Engineering a nanobody against a Chryseobacterium SH3 domain-containing protein

The target was an SH3 domain-containing protein from Chryseobacterium, possibly a single domain of the full protein. Its binding site spanned strands and loops that mixed hydrophobic and charged side chains with exposed backbone.

Target sequence: MKYIYPKESNTNFIIQDSDGFTNLRKEKNSSSQILQKINTGEQVEVLDQNGDWWLVVSKEGKKGYVHKSRIKSE

Starting nanobody sequence: QVQLQESGGGLVEAGGSLRLSCLGSGLTSDLVWMGWFRQAPGKEREFVASIFANGRLLNYADSVKGRFTISRDNAKNTVYLQMSSLKPEDTAVYYCAGLSINVPLVWGQGTQVTVSS

Predicted complex (target, then binder):
Amino acid sequence: MKYIYPKESNTNFIIQDSDGFTNLRKEKNSSSQILQKINTGEQVEVLDQNGDWWLVVSKEGKKGYVHKSRIKSE
Amino acid sequence: QVQLQESGGGLVEAGGSLRLSCLGSGLTSDLVWMGWFRQAPGKEREFVASIFANGRLLNYADSVKGRFTISRDNAKNTVYLQMSSLKPEDTAVYYCAGLSINVPLVWGQGTQVTVSS
């Protein structure tokens, strides 16, 4: 039995924002605490695509919400 | 309920190599991200390297690119940090971290790496 189970995915998600970055937020709204900034071009892991605010993980391991309009799939 | 334990730290001369291991136990199949951080005396803990669940995305801090390699062995529930071309500036306590969807970030206890000149 494997104890670390990698998630299989063929879809890459990349931050794309004309400001050069987007805010990773604690809650699904634009007024909640900013946990970090994620630069345009950085890949993220998307954990949940329910609604307009998607749950993502940054390269530094911070989990939070980004509005789907700032996420490009490839 | 994930627990992480680092090993492989020690004293090494500049230019040398060392491999750190991070053994996971518990519900490790839920991990979506694992990474390494380090903290030198008097400094903030800083990001070193990470690997996403799909194994495809490897990330490195600029200060370690080309010298450190993160990898994982799913059969052993272990993530590795292979360190090469070590410098005195790499001296720090190295921490493994793991993230699952439903719980806060889990930290290991840390392993000391000391690089002598």

Residues were numbered sequentially along each chain, without an antibody scheme. In the starting complex, binder Trp33 in CDR1 and Phe52 in CDR2 covered target Val57 and parts of the following loop, while binder Trp33 and Ser50 hydrogen-bonded to the backbone of target Lys59. The CDR3 backbone engaged target Lys63. All structures and outcomes were computed, and none was measured in the laboratory. Each mutant was made from the running best and compared with it.

1. Changing Leu105 to Met in CDR3 was predicted to be advantageous. Leucine had only grazed target Gly61, whereas methionine packed against it. Glycine leaves the backbone exposed, and the flexible methionine probably reached that surface more easily. This mutant became the running best.

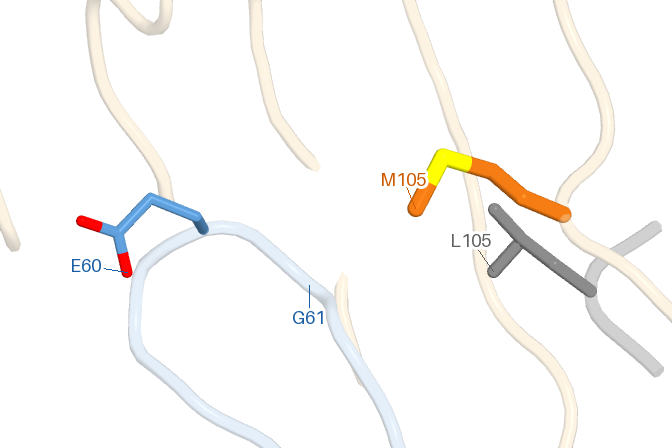
Leu105 to Met near target Glu60 and Gly61, with the old side chain gray, the new one orange and target residues blue. The close-ups each come from a single predicted structure, whose polar contacts are dashed; a bond that most other predictions lack is treated as absent in the text.

2. Asn54 to Arg in CDR2 was expected to enhance affinity greatly. Asparagine had scarcely reached target Tyr5, Ser9 and Glu45. Arginine lay against these residues, hydrogen-bonded to Tyr5 and formed a salt bridge with Glu45, suggesting that both its length and its positive charge helped. Binder Asn102 also gained contacts with target Lys2 and Tyr3. The mutation was kept.

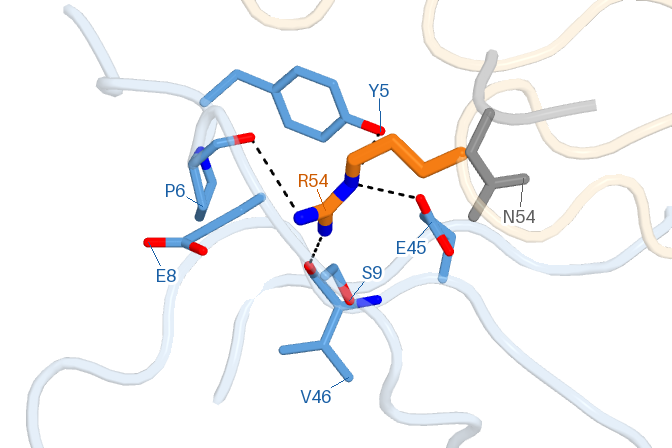
Asn54 to Arg, with target residues including Tyr5, Ser9 and Glu45.

3. Together, Gly55 to Asn in CDR2 and Leu99 to Val in CDR3 were predicted to strengthen binding. Glycine had brushed target Glu45, while the new amide hydrogen-bonded to target Asn12. Valine kept leucine's packing on target Val57 and also met Gly61 and Lys63. Elsewhere, binder Arg54 bonded to the backbone of target Thr11 and the binder Val103 backbone to target Lys63, although CDR3 lost contacts near the target's N-terminus. Either mutation could have supplied the gain, and both were carried forward.

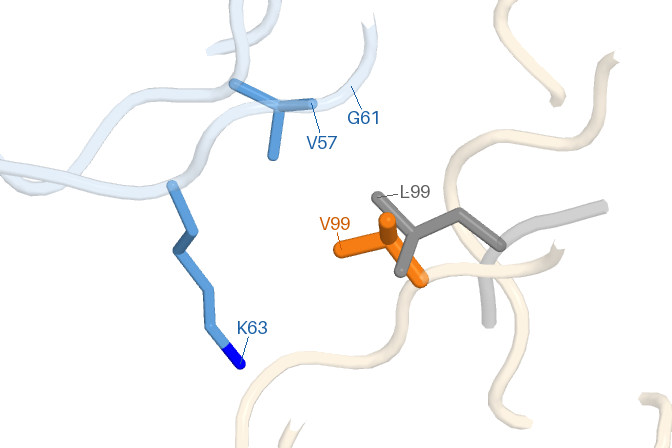
Leu99 to Val beside target Val57, Gly61 and Lys63.

4. Asn102 to Tyr in CDR3 was predicted to be tolerated, with no clear change. Both residues made only glancing contact with target Lys63, so the ring apparently found no useful surface. Binder Val99 also lost its packing on target Val57. The running best was unchanged.

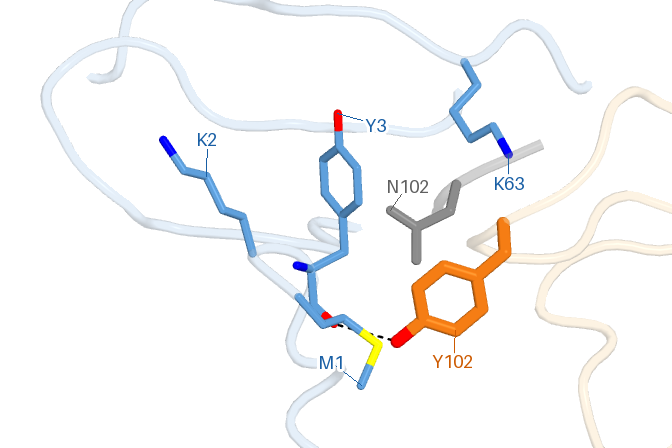
Asn102 to Tyr, with target Met1, Lys2, Tyr3 and Lys63.

5. Predicted affinity stayed about the same with Phe52 to Tyr and Leu57 to Thr, both in CDR2. Tyrosine preserved most of the ring's packing and added hydrogen bonds to the target backbone at Gln43 and from Val57 to Lys59. Threonine touched target Gln43, as leucine had, and also hydrogen-bonded to it. The cost of taking polar groups out of water, or the lost bond from binder Arg54 to target Thr11, may have offset these additions. Neither mutation was kept.

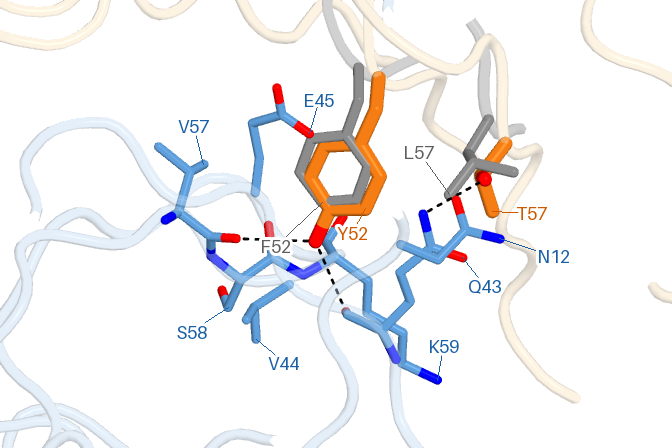
Phe52 to Tyr and Leu57 to Thr, with target residues including Gln43, Glu45, Val57 and Lys59.

6. The mutant combining Ala53 to Leu in CDR2 with Ile101 to Ala in CDR3 was expected to enhance affinity. Position 53 had no lasting target contact before or after. Binder Ala101 gave up isoleucine's packing on target Leu47 but retained the backbone hydrogen bond to target Lys63. The contacts did not explain the gain, and neither mutation was tested alone. Both entered the running best.

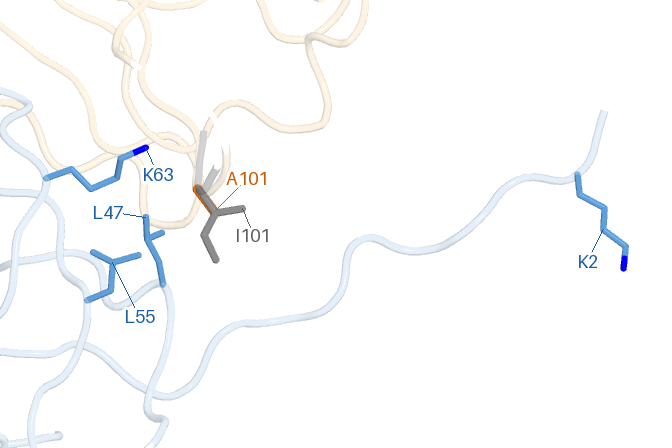
Ile101 to Ala, with target Lys2, Leu47, Leu55 and Lys63.

7. Phe52 to Asn in CDR2 was predicted to be severely damaging. The ring had rested across target Val44, Glu45, Val57, Ser58 and Lys59. Asparagine instead hydrogen-bonded to target Gln43 and Glu45, and the nanobody shifted, picking up contacts with target Tyr3 and Tyr5. A small amide apparently could not replace broad aromatic packing, and Phe52 was retained.

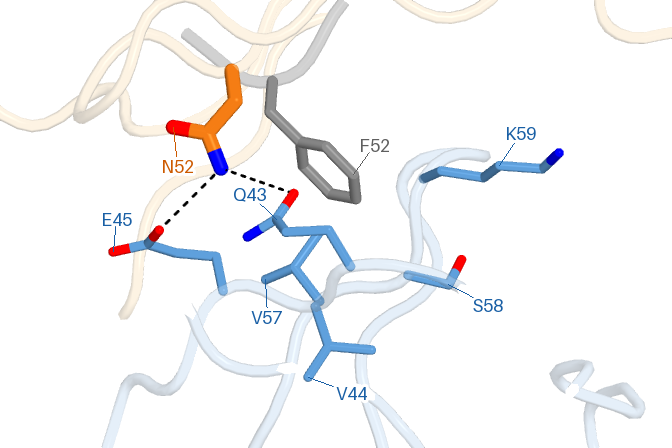
Phe52 to Asn beside target Gln43 through Glu45 and Val57 through Lys59.

8. A large reduction in affinity was expected from Asn59 to Asp in CDR2 with Ser100 to Arg in CDR3. Aspartate kept asparagine's packing on target Lys59 and added a salt bridge, but also sat near the negative target Glu60. Binder Arg100 preserved the backbone bond to target Lys63, while framework residue Phe47 of the binder lost contact with target Lys59. Repulsion may have outweighed the salt bridge, though the arginine could also have contributed. The pair was discarded.

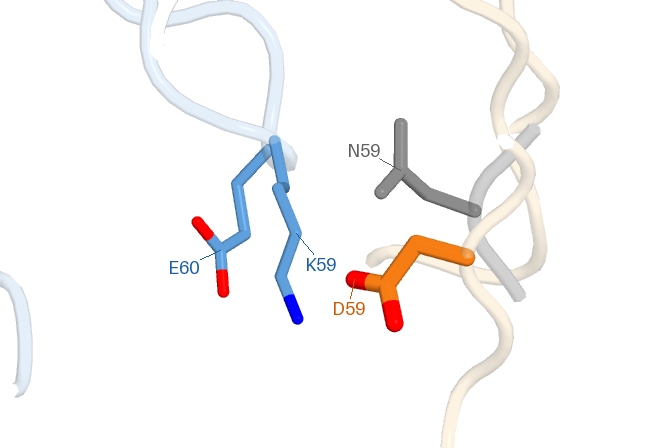
Asn59 to Asp beside target Lys59 and Glu60.

9. Thr28 to Val in CDR1 with Arg54 to Ser in CDR2 was predicted to weaken binding. Neither residue at position 28 engaged the target consistently. Serine hydrogen-bonded to target Glu45 but lacked arginine's salt bridge, its packing and its bond to target Thr11. These losses made position 54 the likelier cause, although its effect was not isolated. The running best stood.

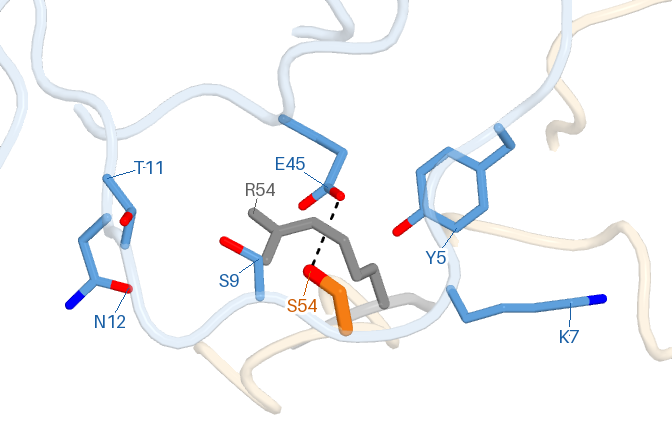
Arg54 to Ser, with target residues including Ser9, Thr11 and Glu45.

10. The CDR2 mutations Phe52 to Leu and Leu57 to Asn were predicted to be highly damaging. The nanobody adopted a different pose, with binder Leu52 against target Leu47 instead of the patch the ring had covered. Binder Asn57 made no persistent contact, where leucine had met target Gln43. As in mutant 7, removing the ring may have removed an anchor, but here the second mutation could have shared responsibility. Both were dropped.

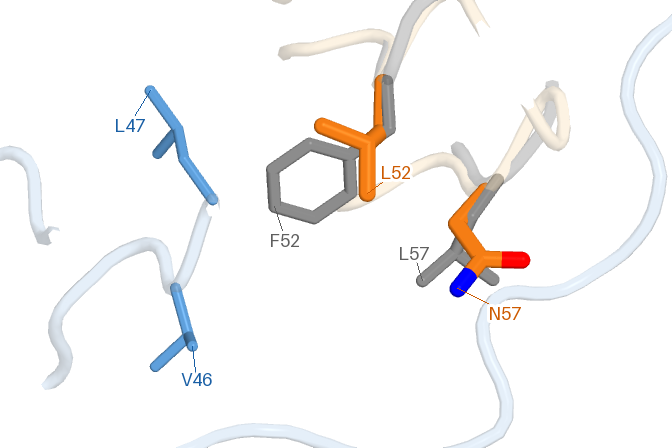
Phe52 to Leu and Leu57 to Asn near target Val46 and Leu47, with the old binder superimposed on the new pose.

11. Ser50 to Thr in CDR2 with Val103 to Trp in CDR3 was expected to reduce affinity sharply. The two positions kept their respective hydrogen bonds to target Lys59 and Lys63. However, the nanobody moved, gaining contacts around target Tyr5, Pro6 and Ser9 while losing those from binder Phe47 to target Lys59 and from binder Arg54 to target Thr11. Added bulk at either position may have forced the movement. The mutant was set aside.

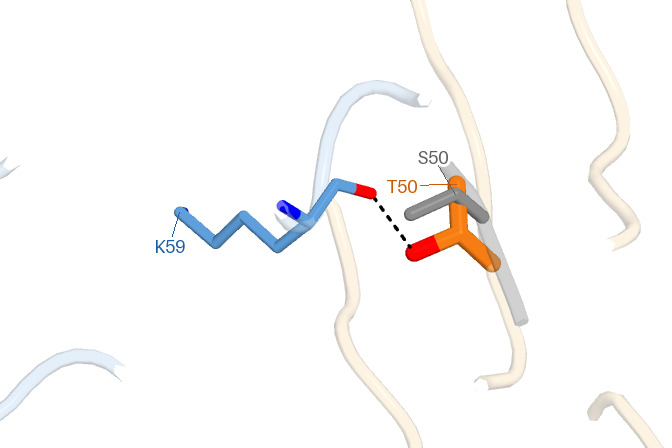
Ser50 to Thr beside target Lys59.

12. Val103 to Gly in CDR3 left predicted binding essentially unchanged. The hydrogen bond to target Lys63 came from the binder backbone and survived removal of the side chain. New contacts elsewhere, including a salt bridge from binder Arg56 to target Glu8, brought no evident net benefit. Valine stayed in the running best.

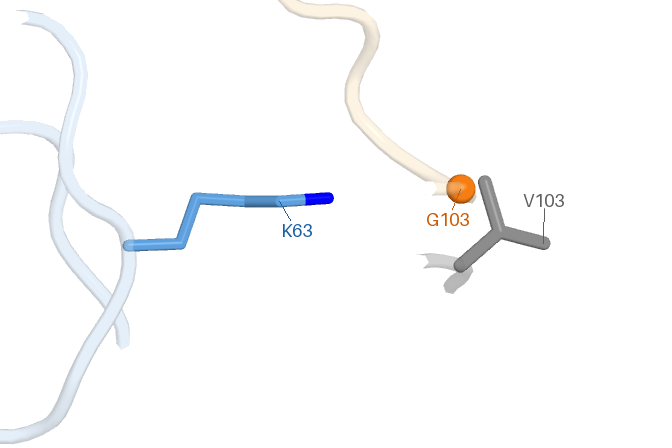
Val103 to Gly beside target Lys63.

13. Asn59 to Leu in CDR2 was predicted to be damaging. Leucine extended asparagine's packing from target Lys59 to Glu60, and other contacts appeared, but binder Phe47 again parted from target Lys59. A hydrophobic side chain may have shielded these charged residues from water without offering a polar partner. The mutation was not adopted.

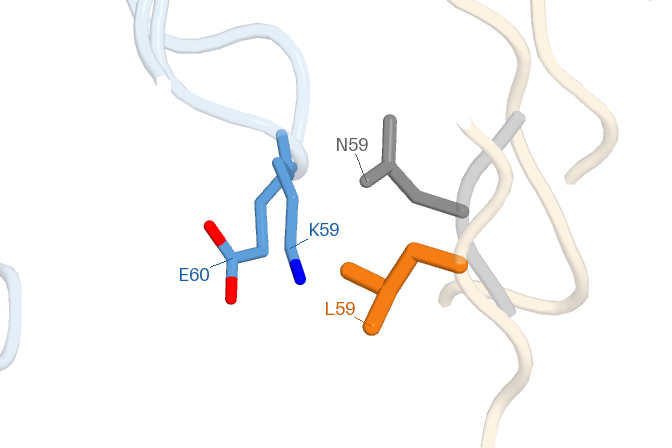
Asn59 to Leu beside target Lys59 and Glu60.

14. Weaker binding was predicted for Arg54 to Tyr in CDR2 with Ser100 to Tyr in CDR3. Binder Tyr54 lay against target Glu45 and Leu47 and made a backbone hydrogen bond to Glu45, but the salt bridge and the bond to target Thr11 were gone. Position 100 kept its backbone bond to target Lys63. Together with mutant 9, this suggested a preference for positive charge at position 54, although Tyr100 could also have mattered. Neither mutation was retained.

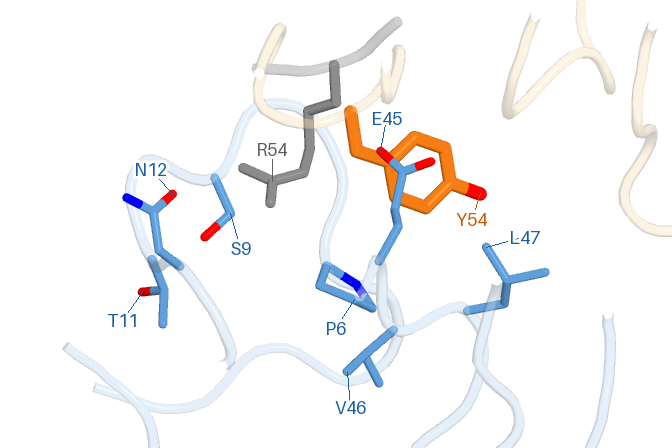
Arg54 to Tyr, with target residues including Ser9, Thr11, Glu45 and Leu47.

15. Asn59 to Gly in CDR2 was predicted to be tolerated, without clear gain or loss. Most of this position's contact with target Lys59 disappeared, but the backbone of neighbouring binder Tyr60 bonded to that lysine, and binder Trp33 bonded to the backbone of target Ser58. These adjustments may have compensated for the missing side chain. The running best kept asparagine.

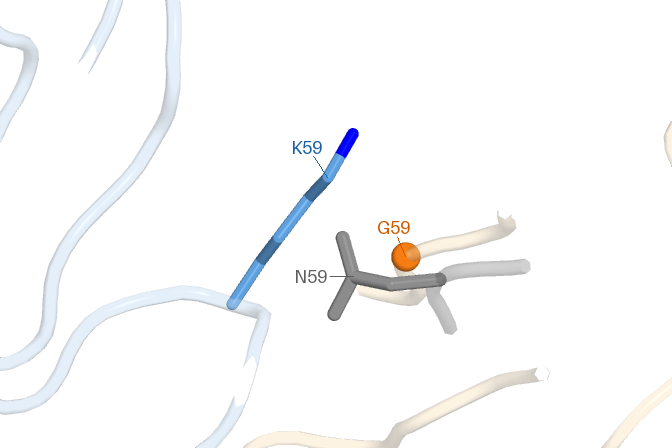
Asn59 to Gly beside target Lys59.

16. Ser50 to Thr with Asn55 to Val, both in CDR2, was predicted to weaken binding greatly. Threonine maintained the bond to the backbone of target Lys59, whereas valine exchanged asparagine's hydrogen bond to target Asn12 for packing on Ser9. The pose shifted, and binder Phe47 left target Lys59 and Glu60. The resemblance to mutant 11 cast suspicion on threonine's extra methyl group, but the lost amide offered another explanation. The pair was rejected.

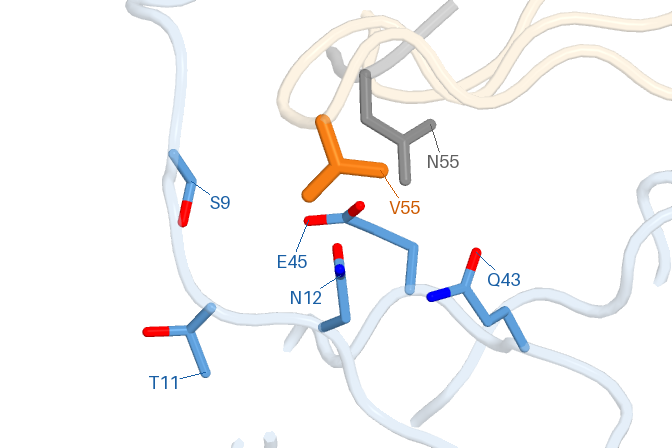
Asn55 to Val, with target residues including Ser9, Thr11 and Asn12.

The best design overall was mutant 6, which carried Ala53 to Leu, Asn54 to Arg, Gly55 to Asn, Leu99 to Val, Ile101 to Ala and Leu105 to Met. Its interface was modelled with confidence, and it was predicted to bind far more strongly than the starting nanobody.

Final nanobody sequence: QVQLQESGGGLVEAGGSLRLSCLGSGLTSDLVWMGWFRQAPGKEREFVASIFLRNRLLNYADSVKGRFTISRDNAKNTVYLQMSSLKPEDTAVYYCAGVSANVPMVWGQGTQVTVSS

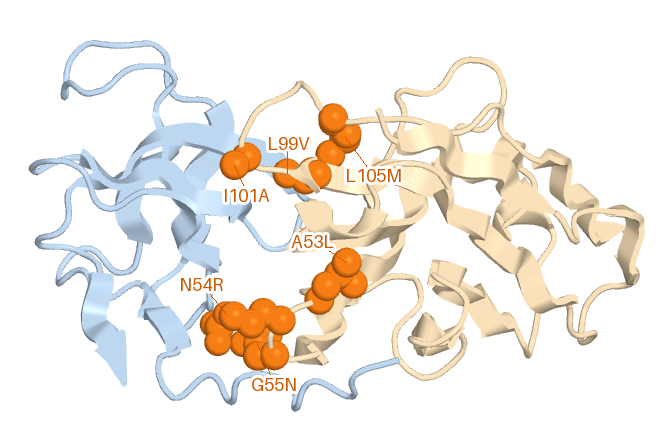
The final complex, with the target pale blue, the binder pale orange and side chains that differ from the start shown as orange spheres.

For this target, the predictions favored an aromatic ring at binder position 52, covering the strand surface around target Val44, Glu45 and Val57. They also favored arginine at binder position 54, paired with target Glu45, and methionine at 105, against target Gly61; each was advantageous alone. Binder Asn55, bonded to target Asn12, and the compact Val99 were supported only as a pair, as were Leu53 and Ala101. Binder Trp33, Phe47 and the small, polar Ser50 held the target loop around Lys59 and Glu60. CDR3 positions 100, 101 and 103 gripped target Lys63 through their backbone and needed no large side chains.

The predictions disfavored losing the ring at binder position 52 or placing leucine at 59, where asparagine or glycine sufficed. With less certainty, because the mutations came in pairs, they also argued against replacing Arg54, adding negative charge near target Glu60, using threonine at 50 and enlarging positions 100 or 103.